The target is bacterial ribosomal RNA small subunit methyltransferase G.

Target sequence: MHLNGRRVSRETQERLEHFVALFQKWARSINLTAPSTLDDAWNRHIADSAQIFQLQPAPFIWVDLGSGGGFPGVVTAILLAELGDGWVHLIESNHKKAAFLRTALRETGGRGSIHAIRIEDAPSIVENCDFVSARALADLGRLLAYVEPWALRNADLRAYFHKGRDYRAEIEKAHGGWGFDLLEHKSAVEQDSVVLEIFNLQRVA

Starting minibinder: MSLLELLARLLKDFVIAFFKRVFGIELEGVTVAPRQRRGYPDTDSYELRFYFRREGKTYSLTVVLEVRRRR

The predicted pose of the binder on its target:
Amino acid sequence: MHLNGRRVSRETQERLEHFVALFQKWARSINLTAPSTLDDAWNRHIADSAQIFQLQPAPFIWVDLGSGGGFPGVVTAILLAELGDGWVHLIESNHKKAAFLRTALRETGGRGSIHAIRIEDAPSIVENCDFVSARALADLGRLLAYVEPWALRNADLRAYFHKGRDYRAEIEKAHGGWGFDLLEHKSAVEQDSVVLEIFNLQRVA
Amino acid sequence: MSLLELLARLLKDFVIAFFKRVFGIELEGVTVAPRQRRGYPDTDSYELRFYFRREGKTYSLTVVLEVRRRR
């Protein structure tokens, strides 16, 4: 199988397919998208999530904020399982979604743990990480505020955020309170969307 | 395509070919992306990242290309 032009093992493909099946089974009970659109969305959701890991395809420690239905957090955990190392800490305060995520990791063998806590409390539980990811959680300024505690502990920390076509306006607005460097990665899936990779984060006085 | 983007993509291809021909190493995880640095408005920049595995370990190589315009 190829995912964004990168090869994944047959075992990893089967784990990702199992995850989608679990997501379809649980979607109604956790207030997520109706199952009939999941086949067309499979390639988009899985490919979109995998893009973030494929920017750092090595055994690192991730924190995934507001993990929801497991995109990207569970996908990252499954891809790390192919490497046999690394870890993802999934932060999801909704107990039903957290229960789904726990089942998904257990049944797919994904390398990660679920923390059913608020994002603001996550840095006191997960003290160290290399990368932070988020998809469709908040505006950029708020995301950077969530990331700051880890950035203060790790000068090499990088954050990865999916953003839509208006991302340049979000960047300009965020610079009102934040200094940072960034890489813009065109979405592998959606035209005019990007994955922002942010580092050297500093709060502006 | 800007000159810096063209140079970045040529360097990517060179590094891939060099590792394969000289070391017999197939590079994985290859990224080329524009890099924006706050406070450096006269600087255009690209980051290239390459990953490879050897003897069960993963290695990375990062190359940053910068062109600074002087006034």
């Amino acid at each position: 199988m190829h995912l964004n032009g990168r090869r994944v093992s047959r075992e990893t493909q089967e784990r990702l397919e199992h995850f989608v099946a679990l997501f379809q089974k649980w979607a109604r009970s956790i207030n997520l998208t109706a199952p009939s659109t999941l086949d067309d969305a499979w390639n988009r959701h899985i490919a979109d999530s995998a893009q973030i890991f494929q920017l750092q395809p090595a055994p690192f420690i991730w924190v995934d904020l507001g993990s929801g239905g497991g995109f990207p957090g569970v996908v990252t955990a499954i891809l790390l399982a192919e490497l046999g190392d690394g870890w993802v800490h999934l932060i999801e305060s909704n107990h039903k979604k957290a229960a789904f995520l726990r089942t998904a990791l257990r049944e797919t063998g994904g390398r990660g743990s679920i923390h059913a806590i608020r994002i603001e409390d996550a840095p006191s539980i997960v003290e160290n990480c290399d990368f932070v990811s988020a998809r469709a959680l908040a505006d950029l300024g708020r995301l950077l505020a969530y990331v700051e505690p880890w950035a203060l502990r790790n000068a090499d920390l990088r954050a990865y955020f999916h953003k839509g076509r208006d991302y340049r306006a979000e960047i300009e607005k965020a610079h009102g309170g934040w200094g940072f460097d960034l890489l813009e990665h065109k979405s592998a899936v959606e035209q005019d969307s990007v994955v922002l990779e942010i580092f050297n984060l500093q709060r502006v006085a | 395509m800007s000159l810096l983007e063209l140079l970045a993509r040529l360097l990517k291809d060179f590094v891939i070919a060099f590792f394969k021909r000289v070391f017999g190493i197939e590079l994985e995880g290859v990224t080329v992306a524009p890099r924006q640095r706050r406070g450096y408005p006269d600087t255009d920049s690209y980051e290239l990242r390459f990953y490879f595995r050897r003897e069960g370990k993963t290695y990375s190589l990062t190359v940053v290309l910068e062109v600074r315009r002087r006034r």

All structures and effects on binding described here are computed predictions, not measurements.

The first variant changes binder Arg35 to His and Gln36 to Arg. In this loop, Arg35 lies against target Leu183 and Phe199, while Gln36 pairs its backbone with target Leu182 and hydrogen-bonds to Glu184. The modelled interaction gets weaker. No reliable placement emerges for the binder, so contacts cannot explain the loss, and the start remains the current lead.

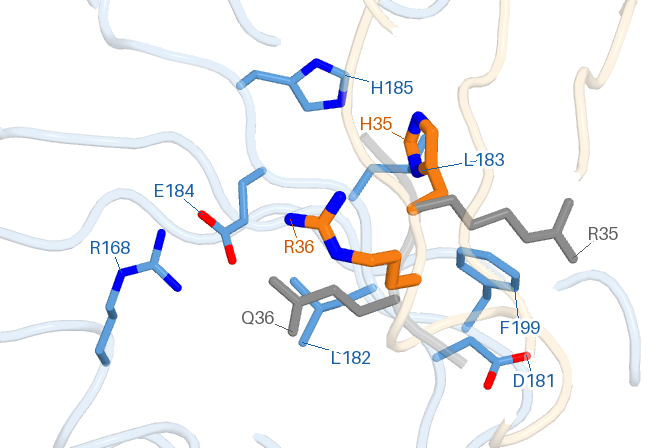
Arg35 to His and Gln36 to Arg, overlaid on the starting pose, with old side chains gray, new ones orange, and target residues including Leu182, Leu183, Glu184 and Phe199 blue. Here and below, any dashes link polar atoms that lie close in one sampled model; only those that persist from model to model count as bonds in the text.

Next, binder Gly29 goes to Pro and Tyr51 to Phe. Gly29, on the first strand, only grazes target Arg6 and Pro57; Tyr51, on the second, rests on target Gln56, Pro57 and Ala58 and hydrogen-bonds to Gln56. The modelled interaction becomes much stronger, making this the current lead. Phe51 keeps the packing without the hydrogen bond, and Pro29 hardly meets the target, but binder Glu28, Val30 and Thr31 gain contacts with target Arg6, Pro57 and His185, respectively. Proline may stiffen the strand in a useful shape, though the two swaps cannot be credited separately.

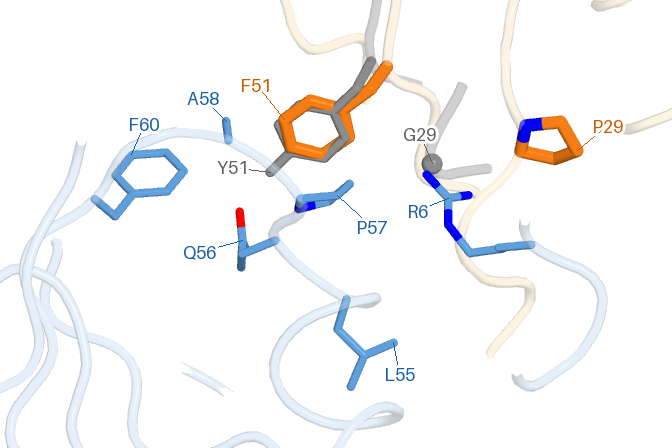
Gly29 to Pro and Tyr51 to Phe, near target Arg6, Gln56, Pro57 and Ala58.

Binder Arg38, a loop residue that touches target His175 and hydrogen-bonds to its backbone, becomes Tyr. This strengthens the modelled interaction and is carried forward. Tyr38 lies against target His175, Gly179 and Phe180, and its backbone bonds to Asp181. A flat ring probably covers this patch better than a flexible, charged chain.

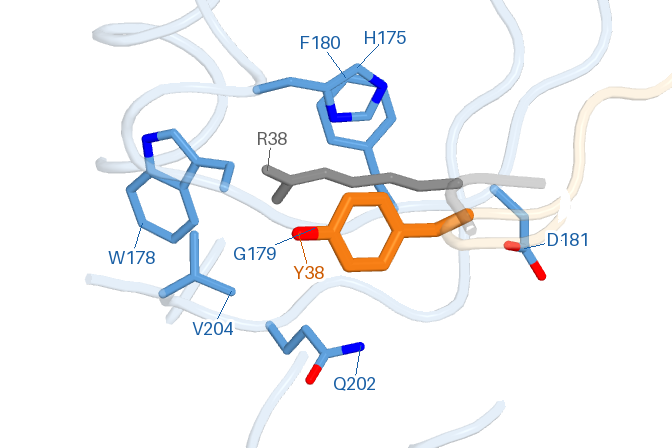
Arg38 to Tyr, with target His175, Gly179, Phe180 and Asp181.

The binder swaps Pro34 to Gln and Phe51 to Trp come together. Pro34 makes a backbone hydrogen bond with target Glu184, and Phe51 contacts target Gln56, Pro57, Ala58 and Phe60. The modelled interaction is essentially unchanged, and neither is kept. Gln34 only brushes the target and Trp51 packs against Pro57 alone. Gains elsewhere, including a salt bridge from binder Arg37 to target Asp181, may offset the losses.

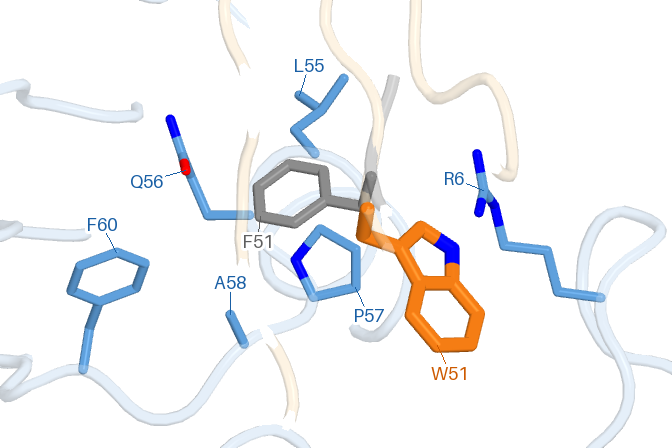
Phe51 to Trp, beside target Gln56, Pro57, Ala58 and Phe60.

On the first strand, binder Val30 sits against target Pro57 while its backbone bonds to Arg6. Changing Val30 to Glu makes the modelled interaction much weaker. Glu30 forms a salt bridge with Arg6, but the Pro57 packing goes, and binder Thr31 and Ala33 lose contacts with target His185. The charge pair is apparently a poor substitute for a nonpolar group that seats the strand.

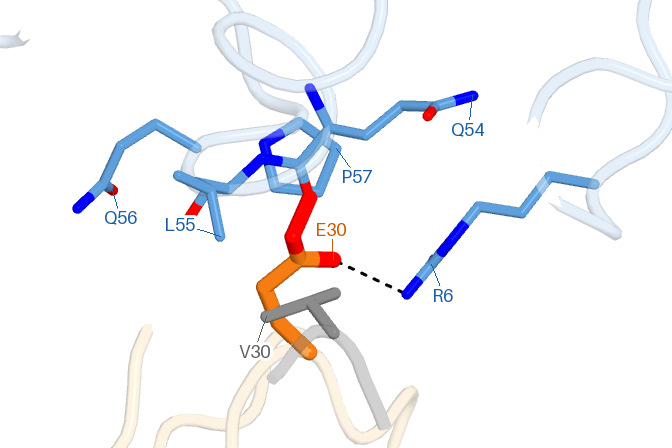
Val30 to Glu, with target Arg6, Leu55 and Pro57.

Another variant takes the same Val30 to Trp, replacing the side chain next to target Pro57 with a large ring. Again the modelled interaction weakens sharply. The backbone bond to target Arg6 survives, but Trp30 does not pack against Pro57, and binder Glu28 and Pro29 lose their polar links to Arg6. Hydrophobicity alone seems insufficient; the ring is probably too bulky.

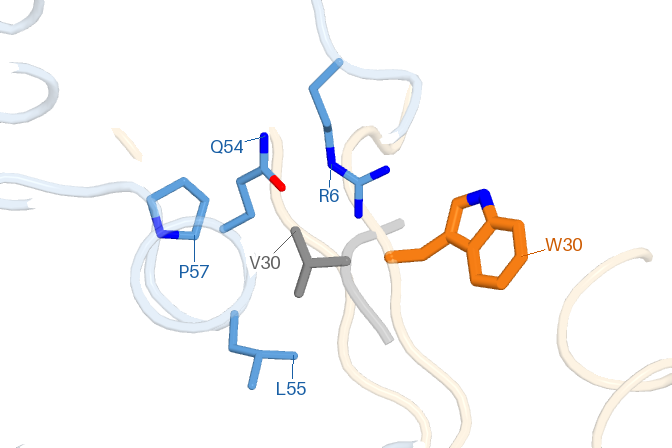
Val30 to Trp, near target Arg6, Gln54, Leu55 and Pro57.

Binder Arg35 to His now appears alone, altering the residue that spans target Leu183 and Phe199. The result is a much weaker modelled interaction. His35 reaches only Leu183, and the binder's first strand loses polar contacts with target Arg6. Arginine's long aliphatic stem likely provides a reach that histidine lacks.

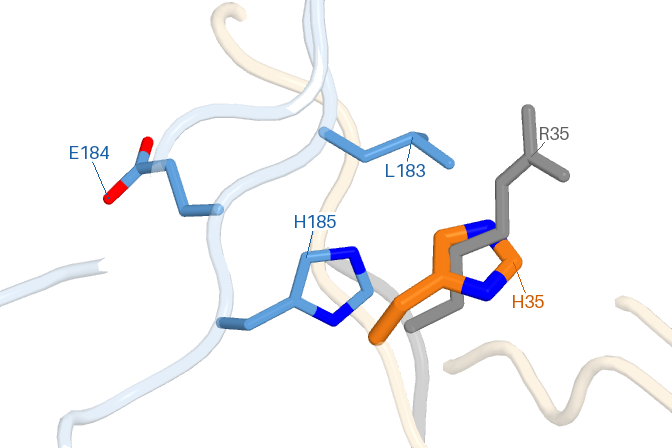
Arg35 to His, with the earlier binder overlaid on the new pose, near target Leu183, Glu184 and His185.

Binder Tyr38 to Ile is paired with Phe51 to Trp, changing the rings that face target His175, Gly179 and Phe180 at one site and the Pro57 loop at the other. The modelled interaction gets weaker. Ile38 touches target Ile171, His175, Phe180 and Leu182 but leaves Gly179, and Trp51 again holds only Pro57. Since Trp51 was tolerated in another pairing, suspicion falls on losing the tyrosine, although that swap is not isolated.

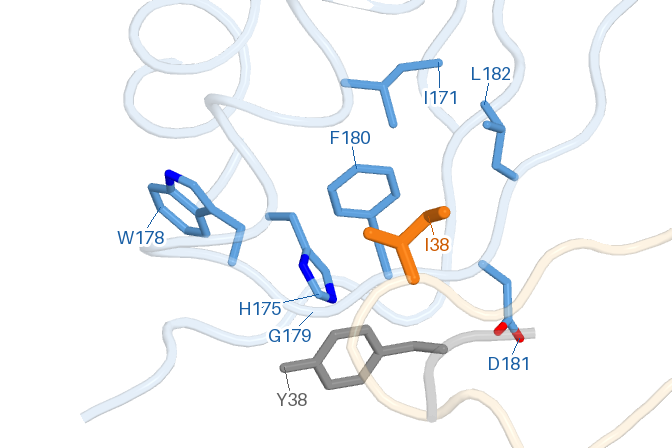
Tyr38 to Ile, among target Ile171, His175, Gly179, Phe180 and Leu182.

Two binder residues that touch target Pro57 change next, Val30 to Ile and Phe51 to Leu. The modelled interaction holds about level, so the current lead stays. Ile30 packs against target Leu55 and Pro57, whereas Leu51 makes only glancing contact. Isoleucine, branched and nonpolar like valine, seems to fit where Glu and Trp do not, though a gain there could mask a loss at position 51.

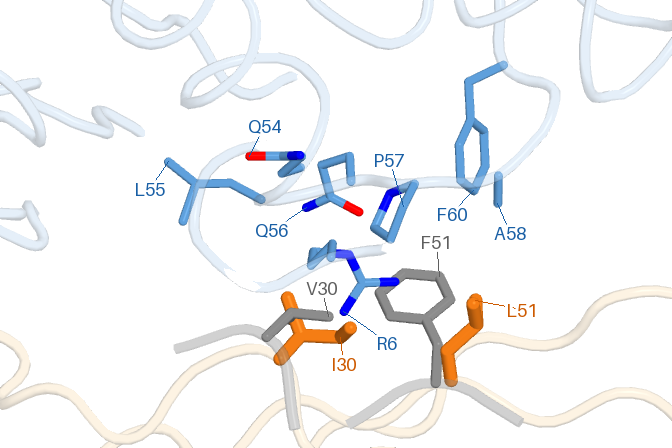
Val30 to Ile and Phe51 to Leu, with target Leu55, Pro57, Ala58 and Phe60.

The next variant combines binder Arg35 to Lys, over target Leu183 and Phe199, with Glu47 to Ile. Glu47, on the second strand, forms a salt bridge with target Arg158 and touches Leu183, but sits near the like-charged Glu197. There is little change in the modelled interaction, and the pair is not retained. Lys35 preserves both packing contacts and adds a salt bridge to target Asp181; Ile47 keeps Leu183. That new bridge and relief of the repulsion may compensate for losing the link to Arg158.

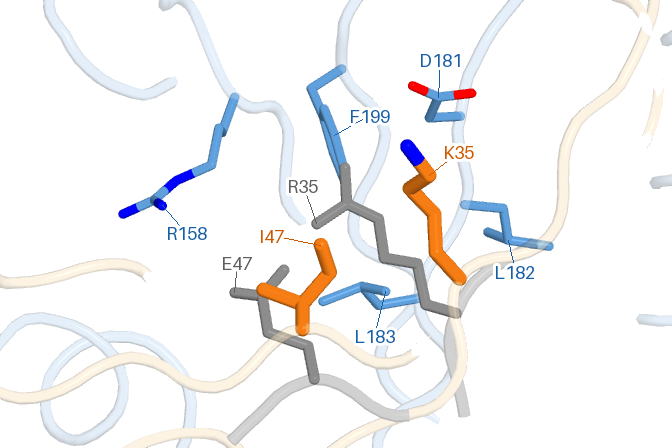
Arg35 to Lys and Glu47 to Ile, near target Arg158, Asp181, Leu183 and Phe199.

Binder Ala33, whose methyl group rests on target His185 from the first strand, becomes Ser. The modelled interaction weakens. Ser33 does hydrogen-bond to His185, but perhaps this fails to repay the cost of taking its hydroxyl out of water.

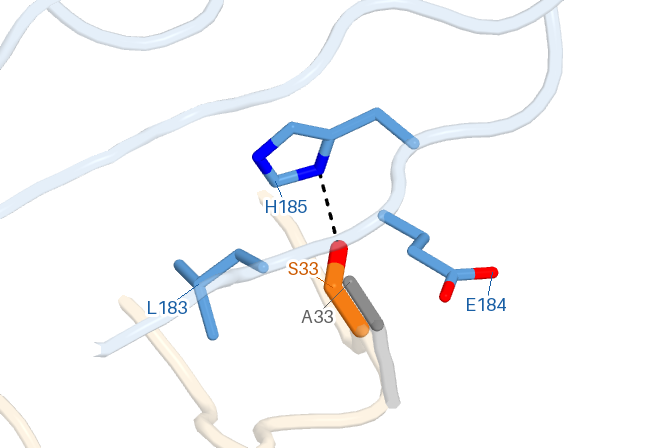
Ala33 to Ser, beside target Leu183, Glu184 and His185.

Binder Glu47 to Gln removes the charge that pairs with target Arg158 while keeping nearly the same shape. The modelled interaction gets much weaker, with no dependable pose to inspect. Losing the salt bridge is a plausible cause, but cannot be the whole story, because uncharged Ile47 is tolerated alongside Lys35. Glutamine may lack the compensation that pair provides.

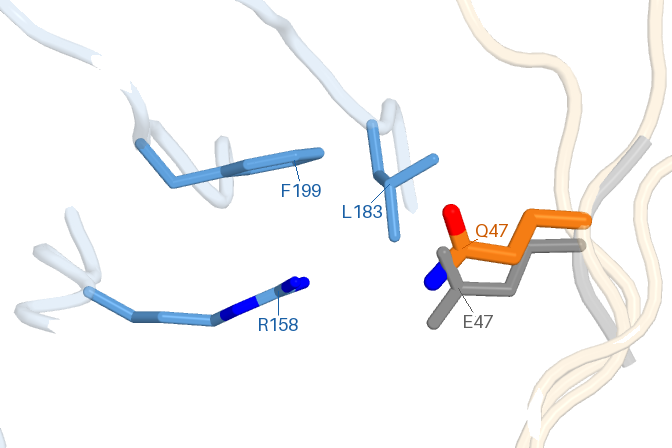
Glu47 to Gln, with target Arg158, Leu183 and Phe199.

Back at the contact with target His185, binder Ala33 goes to Tyr. This leaves the modelled interaction about where it was, and Ala33 stays. The ring reaches target Leu55 and Leu183 as well as His185, while binder Thr31 loses its Leu55 packing and His185 hydrogen bond. There appears to be room here, but filling it trades one set of contacts for another.

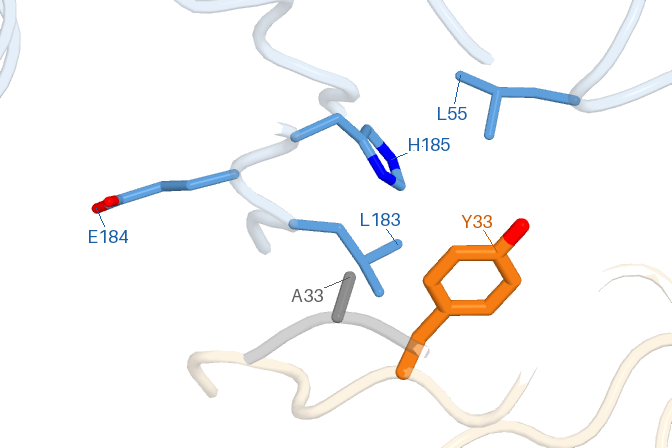
Ala33 to Tyr, near target Leu55, Leu183 and His185.

Binder Gln36 to Val alters the loop residue that pairs with target Leu182 and hydrogen-bonds to Glu184. A weaker modelled interaction follows. Val36 retains both the backbone pairing and the packing with Leu182, which points to the missing Glu184 bond as the likely cost.

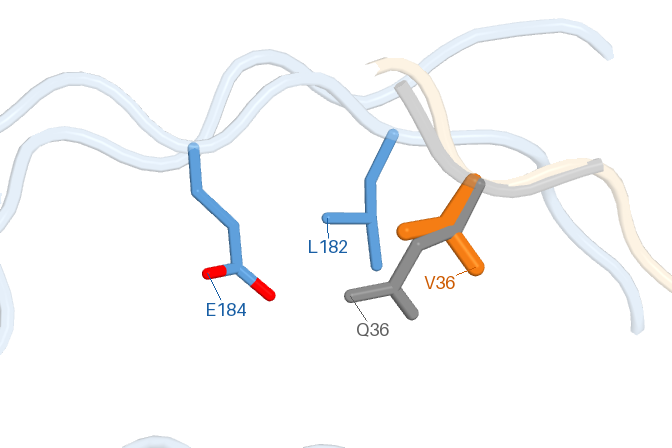
Gln36 to Val, with target Leu182 and Glu184.

On the binder's third strand, Thr58 goes to His and Ser60 to Ile. Thr58 touches only target Ala58, and Ser60 has no consistent partner on the target. The modelled interaction gets stronger, and both swaps are kept. His58 contacts target Ala58, Pro59 and Leu83, while Ile60 meets target Pro57, Ala58 and Phe60. Wider coverage of this largely nonpolar surface probably explains the gain, though either swap could dominate.

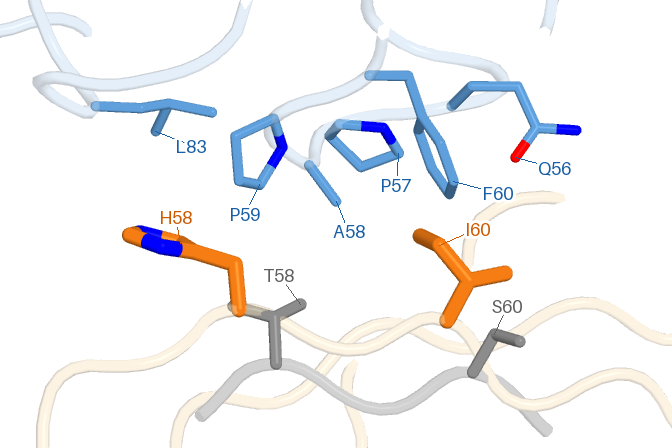
Thr58 to His and Ser60 to Ile, with target Pro57, Ala58, Pro59, Phe60 and Leu83.

This is the best design overall, with a much stronger modelled interaction than the start and a confidently predicted interface. It carries Gly29 to Pro, Arg38 to Tyr, Tyr51 to Phe, Thr58 to His and Ser60 to Ile.

Final sequence: MSLLELLARLLKDFVIAFFKRVFGIELEPVTVAPRQRYGYPDTDSYELRFFFRREGKHYILTVVLEVRRRR

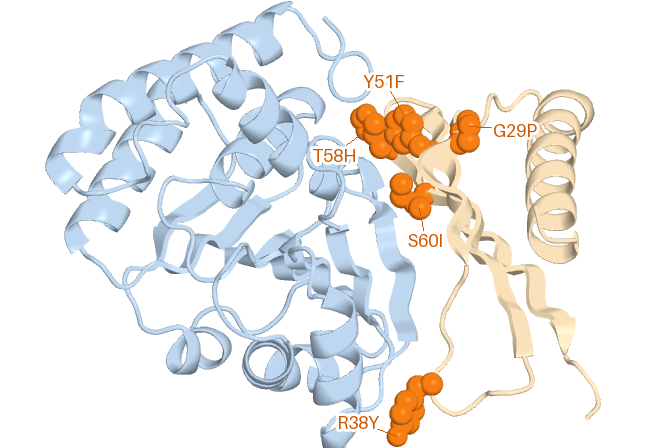
The whole final complex, with the target pale blue, the binder pale orange and side chains that differ from the start as orange spheres.

The predictions favor a binder that covers two regions of this target. Around the target's Pro57 loop, they favor a compact, branched hydrophobic residue at binder position 30, Pro29 together with Phe51, and His58 together with Ile60. Along the target stretch from His175 to His185, they favor a long, positively charged side chain at binder position 35 that reaches target Phe199, a hydrogen-bonding Gln at 36 and an aromatic Tyr at 38. Binder Glu47 is best left paired with target Arg158, its only tolerated replacement being Ile in company with Lys35. The swaps to avoid are Glu or Trp at 30, Ser at 33, His at 35, Val at 36 and Gln at 47. At positions 30 and 33 in particular, a new polar bond is not predicted to make up for the nonpolar packing it replaces.